The target was a DUF6036 domain-containing protein, a name that marks a domain family of unknown function; the sequence used may be only one domain of it. The binder was a nanobody (VHH). Every structure and every effect on binding reported here was computed by modelling the complex, and none was measured.

Target sequence: MIFEQDFTDFVQLLNDHQVKYMVVGAYALSFHGRPRHTGDLDIWIKPDAENAGKMVKVIAEFGFGQLGLAEEDFLRENYVTQLGYPPLRIDILNAISGVDFDEAYNTRLETEIDGLEISFISANDLIRNKRNVGRPKDIGDIEALEKLKKQQGDEPTQRKRGLRR

Starting binder sequence: QVQLQESGGGLVQAGGSLRLSCAASGSSISRKPVGWYRQAPGKEREQVAGISLLDRTRYADSVKGRFTISRDNDTVYLQMNSLKPEDTAVYYCAASQGGFFSDDSSYAYWGQGTQVTVSS

Predicted complex (target, then binder):
Amino acid sequence: MIFEQDFTDFVQLLNDHQVKYMVVGAYALSFHGRPRHTGDLDIWIKPDAENAGKMVKVIAEFGFGQLGLAEEDFLRENYVTQLGYPPLRIDILNAISGVDFDEAYNTRLETEIDGLEISFISANDLIRNKRNVGRPKDIGDIEALEKLKKQQGDEPTQRKRGLRR
Amino acid sequence: QVQLQESGGGLVQAGGSLRLSCAASGSSISRKPVGWYRQAPGKEREQVAGISLLDRTRYADSVKGRFTISRDNDTVYLQMNSLKPEDTAVYYCAASQGGFFSDDSSYAYWGQGTQVTVSS
Repeated sequence: MIFEQDFTDFVQLLNDHQVKYMVVGAYALSFHGRPRHTGDLDIWIKPDAENAGKMVKVIAEFGFGQLGLAEEDFLRENYVTQLGYPPLRIDILNAISGVDFDEAYNTRLETEIDGLEISFISANDLIRNKRNVGRPKDIGDIEALEKLKKQQGDEPTQRKRGLRR
Repeated sequence: QVQLQESGGGLVQAGGSLRLSCAASGSSISRKPVGWYRQAPGKEREQVAGISLLDRTRYADSVKGRFTISRDNDTVYLQMNSLKPEDTAVYYCAASQGGFFSDDSSYAYWGQGTQVTVSS
């Protein structure tokens, strides 16, 4: 998996501020073995007051404080905050369809890429999200993810650093 | 707004070294991505080195192992070693307004440039 260097500072800031988050979308597909070309990083956050306060700080430290974002922007139901423009964009999602944040967070996959800790949505929860959305491209993604799970066996490994849970 | 001033350019023999400096005024660049760019006559401007807001670095393949970007508060440096005639160019420092540093369009603030000439 190739992770854009432009996103590493943002993820590091999320970690430094102890934001509860998971990477979702195309980068999560690629992490689970379905390559997807993307310039977008999709971050799902827990939409509570503590996380919202931390996100305001992260956004300001990442150089976007002039946008005037407030805690409410990270609490509003179904809101997406976008930083940057193509070819490089970060989407911050307050919710995704069909999956509860706390349940998904408990089963998240934590990994390390070049010294950067990154949290990803599990393959099972990514499949649940895509089933709930139900777009034609999501059906293909579900089929690919289920095929990859069979190739890896029924039970993911328990170890970090090149092992998946 | 941020105003950038390069210094340290000049004439040097091949194999020599130069250290470029980029000083900021108006606003701080200590927490901004900064890039060093160069433009030779008849060529497009290219990023030779970049430093992210958290001091992660990147280099063009043509300069890896020879050039080093670093930061000390509001001054960013480019140490250029083992210089070659093809390194001859006007060197610019640039600062990004946001946290992105690899895309040229992210850079909103530019210095006027400093000439580096490497003789054979």

Residues are numbered sequentially along each chain. The starting binder was modelled against a patch of the target formed by helix residues Q5, D6, F7, T8, D9, Q12, L13, F62 and F64, strand residues L83 and I90, and loop residues G84, P87 and L88. The patch combined a greasy pocket with an acidic edge at D6 and D9. CDR2 of the binder covered the D9 side, and CDR3 filled the pocket. Each variant was built on the best design so far, called the parent, which was replaced only when a variant was predicted to be better.

## Variant 1: G99D

The swap put an acidic side chain at binder position 99 in CDR3, where G99 paired backbone to backbone with target F62 through a hydrogen bond. Against the parent, G99D was predicted to lose on binding by a wide margin, so the parent stayed. The model gave no reliable placement for D99. A likely reason is that a charged side chain was poorly suited to a spot beside the aromatic F62.

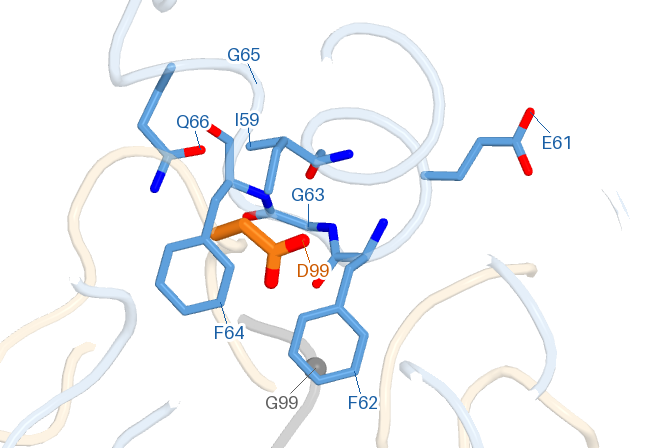
Close-up of G99D laid onto the parent's pose, with the old side chain in gray, the new one in orange and target residues including E61, F62 and F64 in blue. In every panel, a dashed line is a polar contact in that particular model; the description keeps to bonds found in a majority of the models.

## Variant 2: F100Y

Next to G99, binder F100 was the main greasy anchor of CDR3, touching target D6, F7, F62, F64, L83, G84, L88 and I90. The swap kept the ring and added a hydroxyl. Introducing F100Y into the binder was predicted to lower its affinity for the target greatly, and the parent was kept. Y100 gained a hydrogen bond to the backbone of L83 but lost contact with F7 and G84. The added polar group probably cost more in this greasy pocket than the new bond returned.

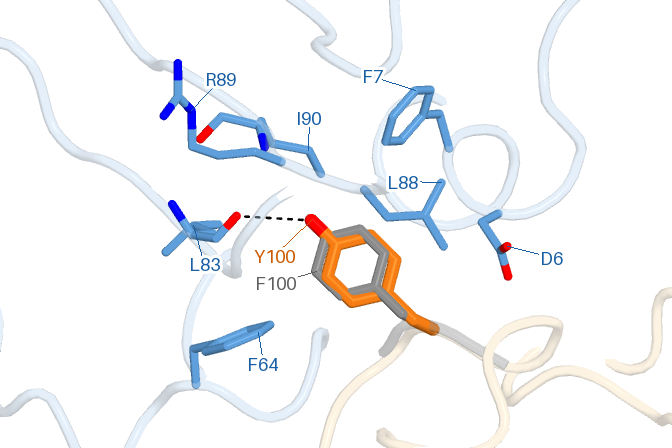
Close-up of F100Y near target residues F7, F64, L83, L88 and I90.

## Variant 3: G99S

This swap returned to position 99, replacing the glycine that shared a backbone hydrogen bond with F62 by a small polar residue. Carrying G99S, the binder was expected to attach to the target far less firmly, and the parent did not change. S99 could not be placed with confidence, so there were no contacts to interpret. Even a small side chain may have been unwelcome here.

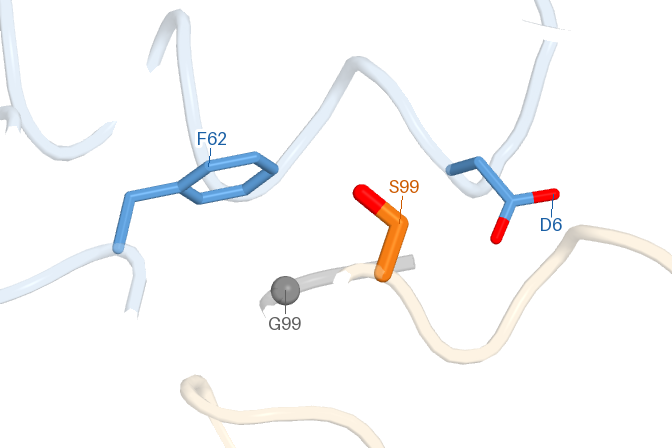
Close-up of G99S laid onto the parent's pose, with target residues D6 and F62.

## Variant 4: R56M

Binder R56, in CDR2, formed a salt bridge with target D9, hydrogen bonds to T8 and Q12, and further contact with T8. The swap put an uncharged side chain in its place. With R56M, the binder was predicted to bind the target much less avidly, and the parent was retained. The model did not settle on a trustworthy pose for M56. Methionine cannot form a salt bridge with D9, which probably explains much of the loss.

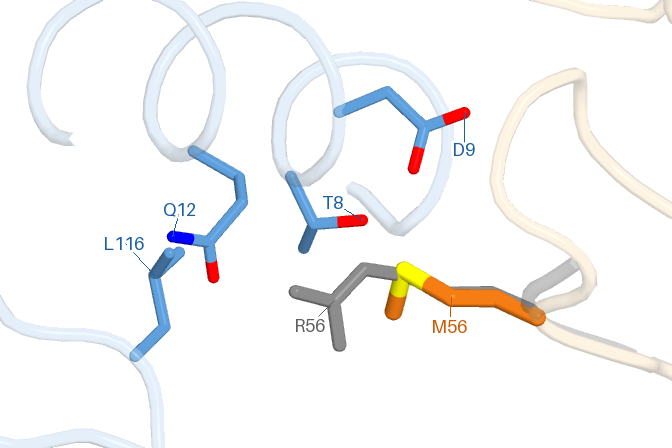
Close-up of R56M laid onto the parent's pose, with target residues T8, D9, Q12 and L116.

## Variant 5: F101W

Binder F101, in CDR3, lay against target Q5 and D6, and its backbone formed a hydrogen bond to D6. The swap exchanged one aromatic ring for a larger one. The computed comparison of F101W with the parent came out positive for binding, and the variant became the new parent. W101 kept all of these contacts, and its side chain added a hydrogen bond to the backbone of Q5. That extra bond, which phenylalanine cannot make, was the likely source of the gain.

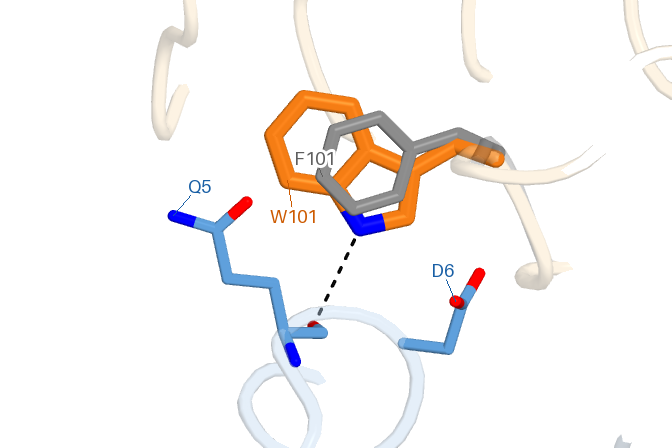
Close-up of F101W beside target residues Q5 and D6.

## Variant 6: L53G

With W101 now in the parent, the next swap removed the side chain of binder L53 in CDR2. That leucine rested on target F62, while its backbone formed a hydrogen bond to D9. With L53G, the association of the binder with the target was predicted to deteriorate, though less severely than in the earlier losses, and the parent stayed. G53 kept the backbone bond to D9 but no longer touched F62. The lost greasy contact probably accounted for the decline.

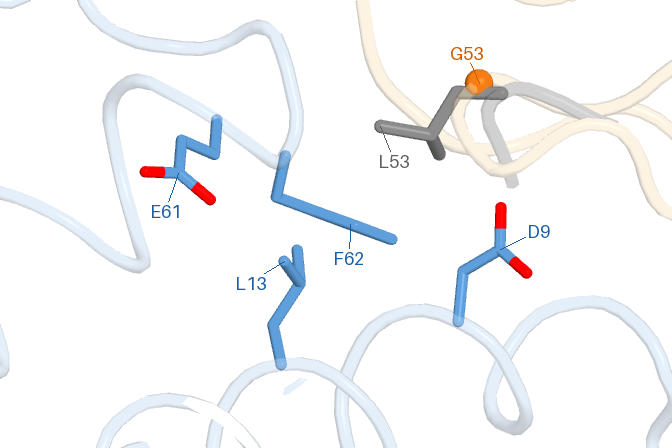
Close-up of L53G near target residues D9, L13, E61 and F62.

## Variant 7: F100L

This swap replaced the F100 anchor, with its eight target neighbors, by a smaller, non-aromatic greasy residue. Against the parent, F100L was predicted to lose heavily on binding, and it was not carried forward. L100 touched only D6 and F62. The smaller side chain probably left much of the pocket unfilled.

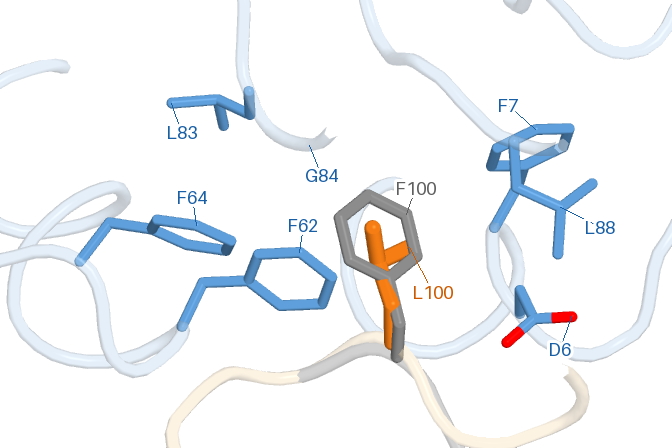
Close-up of F100L among target residues F7, F62, F64, L83, G84 and L88.

## Variant 8: G99T

The swap placed threonine at position 99, where the glycine's backbone was bonded to that of F62. Introducing G99T into the binder was predicted to lower its affinity for the target sharply, leaving the parent in place. T99's side chain formed a hydrogen bond to the backbone of F62 and also lay against that residue. Meanwhile, neighboring F100 lost its contacts with F64, L83 and G84. The added bulk may have disturbed the anchor next door.

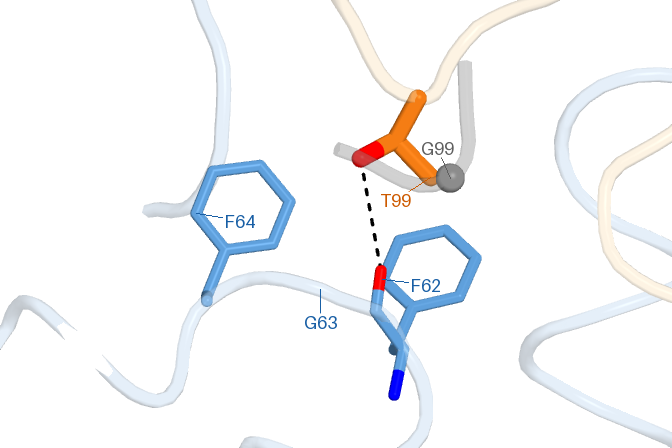
Close-up of G99T with target residues F62, G63 and F64.

## Variant 9: F100V

Valine, smaller still than leucine, replaced F100 and its broad contact with the pocket. Carrying F100V, the binder was expected to hold the target far less firmly, and the parent was unchanged. V100 had no dependable modelled position. The likely reason was again a side chain too small to fill the space.

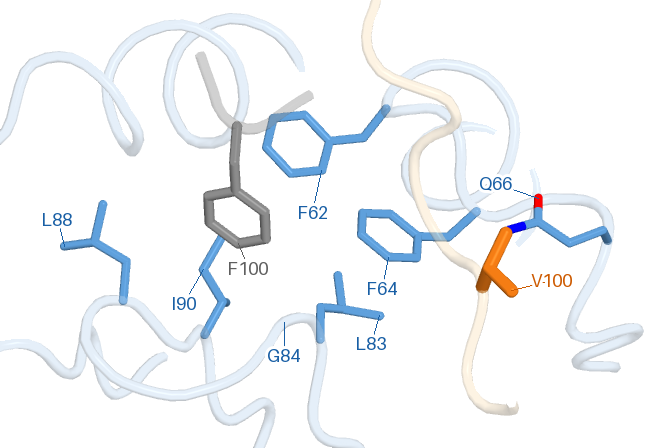
Close-up of F100V laid onto the parent's pose, with target residues F62, F64, L83, L88 and I90.

## Variant 10: G99S on the W101 parent

The serine swap was tried again, this time with W101 present; G99 still made its backbone bond with F62. With G99S, the binder was predicted to bind the target much less avidly, and the parent held. S99 could now be placed, with its side chain hydrogen bonded to the backbone of F62 and resting on that residue. The binder's overall pose shifted, however, and F100 lost F64 and L83. As with threonine, the local gain probably did not repay the disturbance to F100.

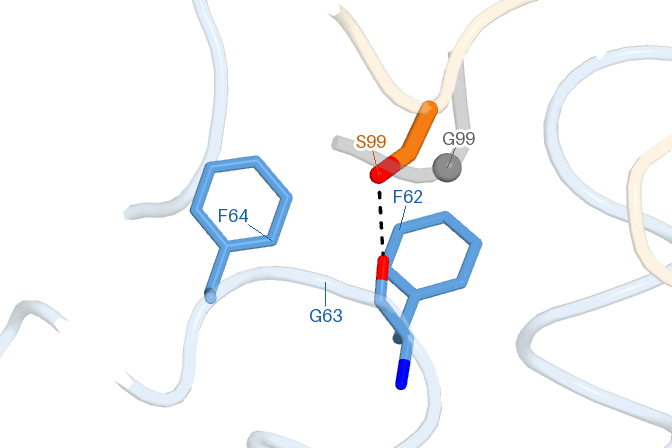
Close-up of G99S in the W101 background, with target residues F62, G63 and F64.

## Variant 11: R58H

Binder R58, in CDR2, made only slight contact with target Q5. The swap introduced a shorter aromatic side chain. The computed comparison of R58H with the parent was strongly negative for binding, so the parent remained. H58 was not positioned with any certainty. So slight a starting contact does not explain so large a loss.

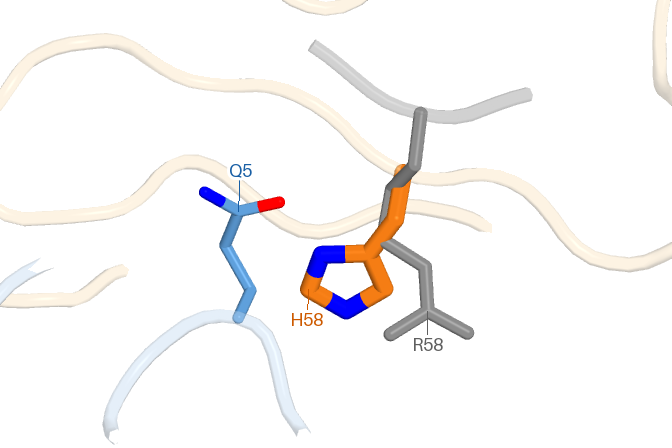
Close-up of R58H near target residue Q5.

## Variant 12: L53F

Here L53, which touched F62 and bonded to D9 through its backbone, was enlarged to phenylalanine. With L53F, the association with the target was predicted to deteriorate badly, and the parent was kept. The model offered no firm pose for F53. The larger ring may simply have been too bulky for this position.

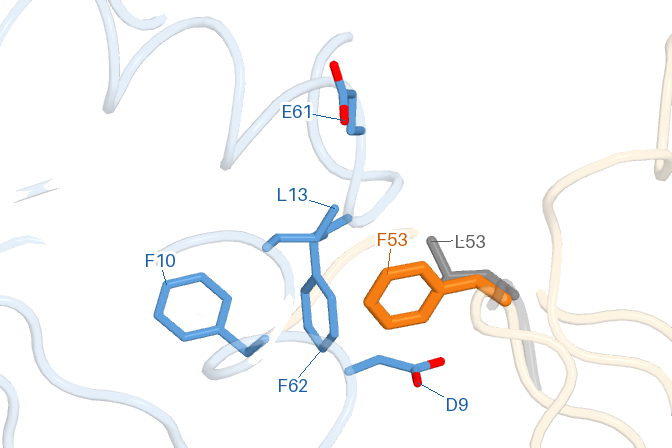
Close-up of L53F laid onto the parent's pose, with target residues D9, F10, L13, E61 and F62.

## Variant 13: G99I

This swap put a bulky, greasy side chain at position 99, the site of the backbone bond to F62. Against the parent, G99I was predicted to lose on binding by a large margin, and the parent survived. I99 had no clear modelled placement. Because isoleucine is uncharged and nonpolar, bulk seems a more general problem here than charge or polarity.

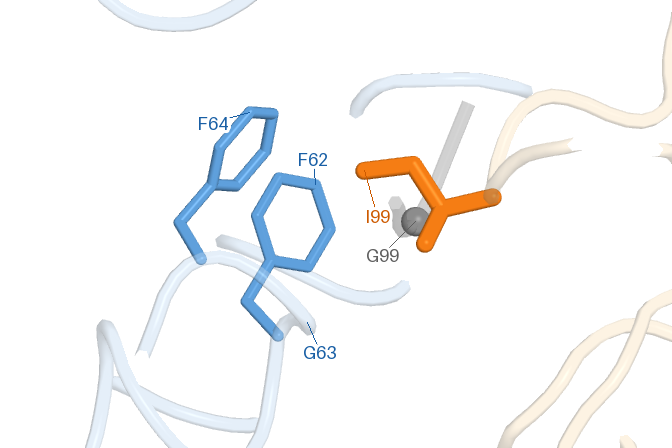
Close-up of G99I with target residues F62, G63 and F64.

## Variant 14: L54F

Binder L54, in CDR2, sat against target D9, Q12 and L13, and its backbone formed a hydrogen bond to D9. The swap substituted a larger aromatic residue. Introducing L54F into the binder was predicted to reduce its affinity for the target severely, and the parent was retained. F54 was left without a credible pose. Its greater size was the likely difficulty.

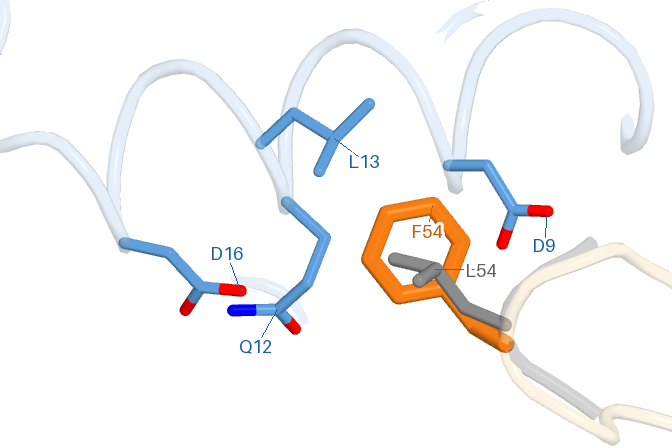
Close-up of L54F laid onto the parent's pose, with target residues D9, Q12, L13 and D16.

## Variant 15: R58V

R58, with its slight touch on Q5, was swapped for a short, uncharged residue. Carrying R58V, the binder was expected to attach to the target far less firmly, and the parent stayed. V58 could not be located reliably. The contacts again left the size of the effect unexplained.

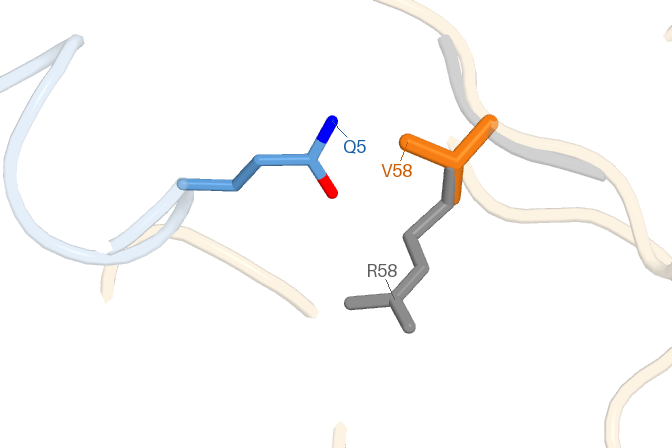
Close-up of R58V laid onto the parent's pose, with target residue Q5.

## Variant 16: G98N

Binder G98, in CDR3, only grazed target F62, G63 and F64. The swap gave it a polar, uncharged side chain. With G98N, the binder was predicted to bind the target more avidly, and the variant became the new parent. N98 lay more fully against G63 and F64. The gain probably came from this added contact surface.

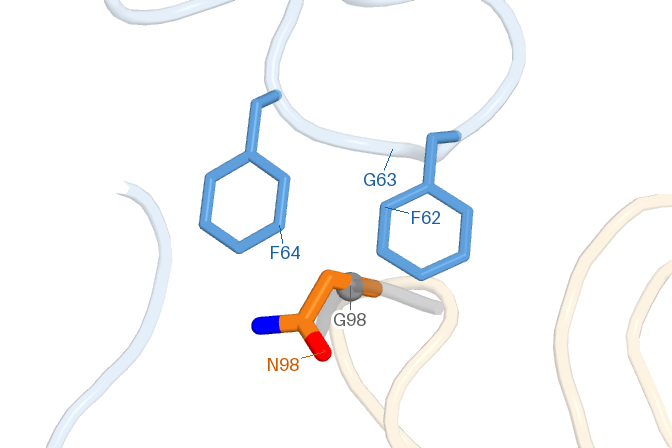
Close-up of G98N with target residues F62, G63 and F64.

## The best design

The best design carried F101W + G98N and was predicted to bind far better than the starting binder, with a confidently modelled interface.

Final binder sequence: QVQLQESGGGLVQAGGSLRLSCAASGSSISRKPVGWYRQAPGKEREQVAGISLLDRTRYADSVKGRFTISRDNDTVYLQMNSLKPEDTAVYYCAASQNGFWSDDSSYAYWGQGTQVTVSS

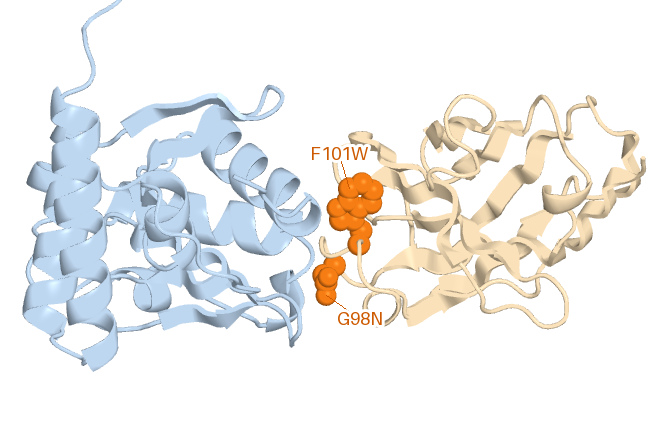
The whole final complex, with the target in pale blue, the binder in pale orange and the changed side chains as orange spheres.

## What this target wants from a binder

The predictions favor a CDR3 that fills the greasy pocket and a CDR2 that grips the acidic edge. At position 100, they favor phenylalanine: tyrosine, leucine and valine all fared far worse, so both aromatic size and a nonpolar surface seem to matter. At 99 they favor glycine, since aspartate, serine, threonine and isoleucine all lost heavily, even where a new bond to F62 formed. Its neighbors were more tolerant: tryptophan at 101, reaching the backbone of Q5, and asparagine at 98, resting on G63 and F64, were each predicted to help.

In CDR2, the predictions favor leucine at 53, where glycine was worse and phenylalanine much worse, and leucine rather than phenylalanine at 54. Arginine at 56 suits D9, and losing its charge is best avoided. Arginine at 58 also appears worth keeping, although the reason is unclear. S52, which bonded to D9, S102, which bonded to D6, and D103, which lay against P87, were never varied, so their importance remains untested.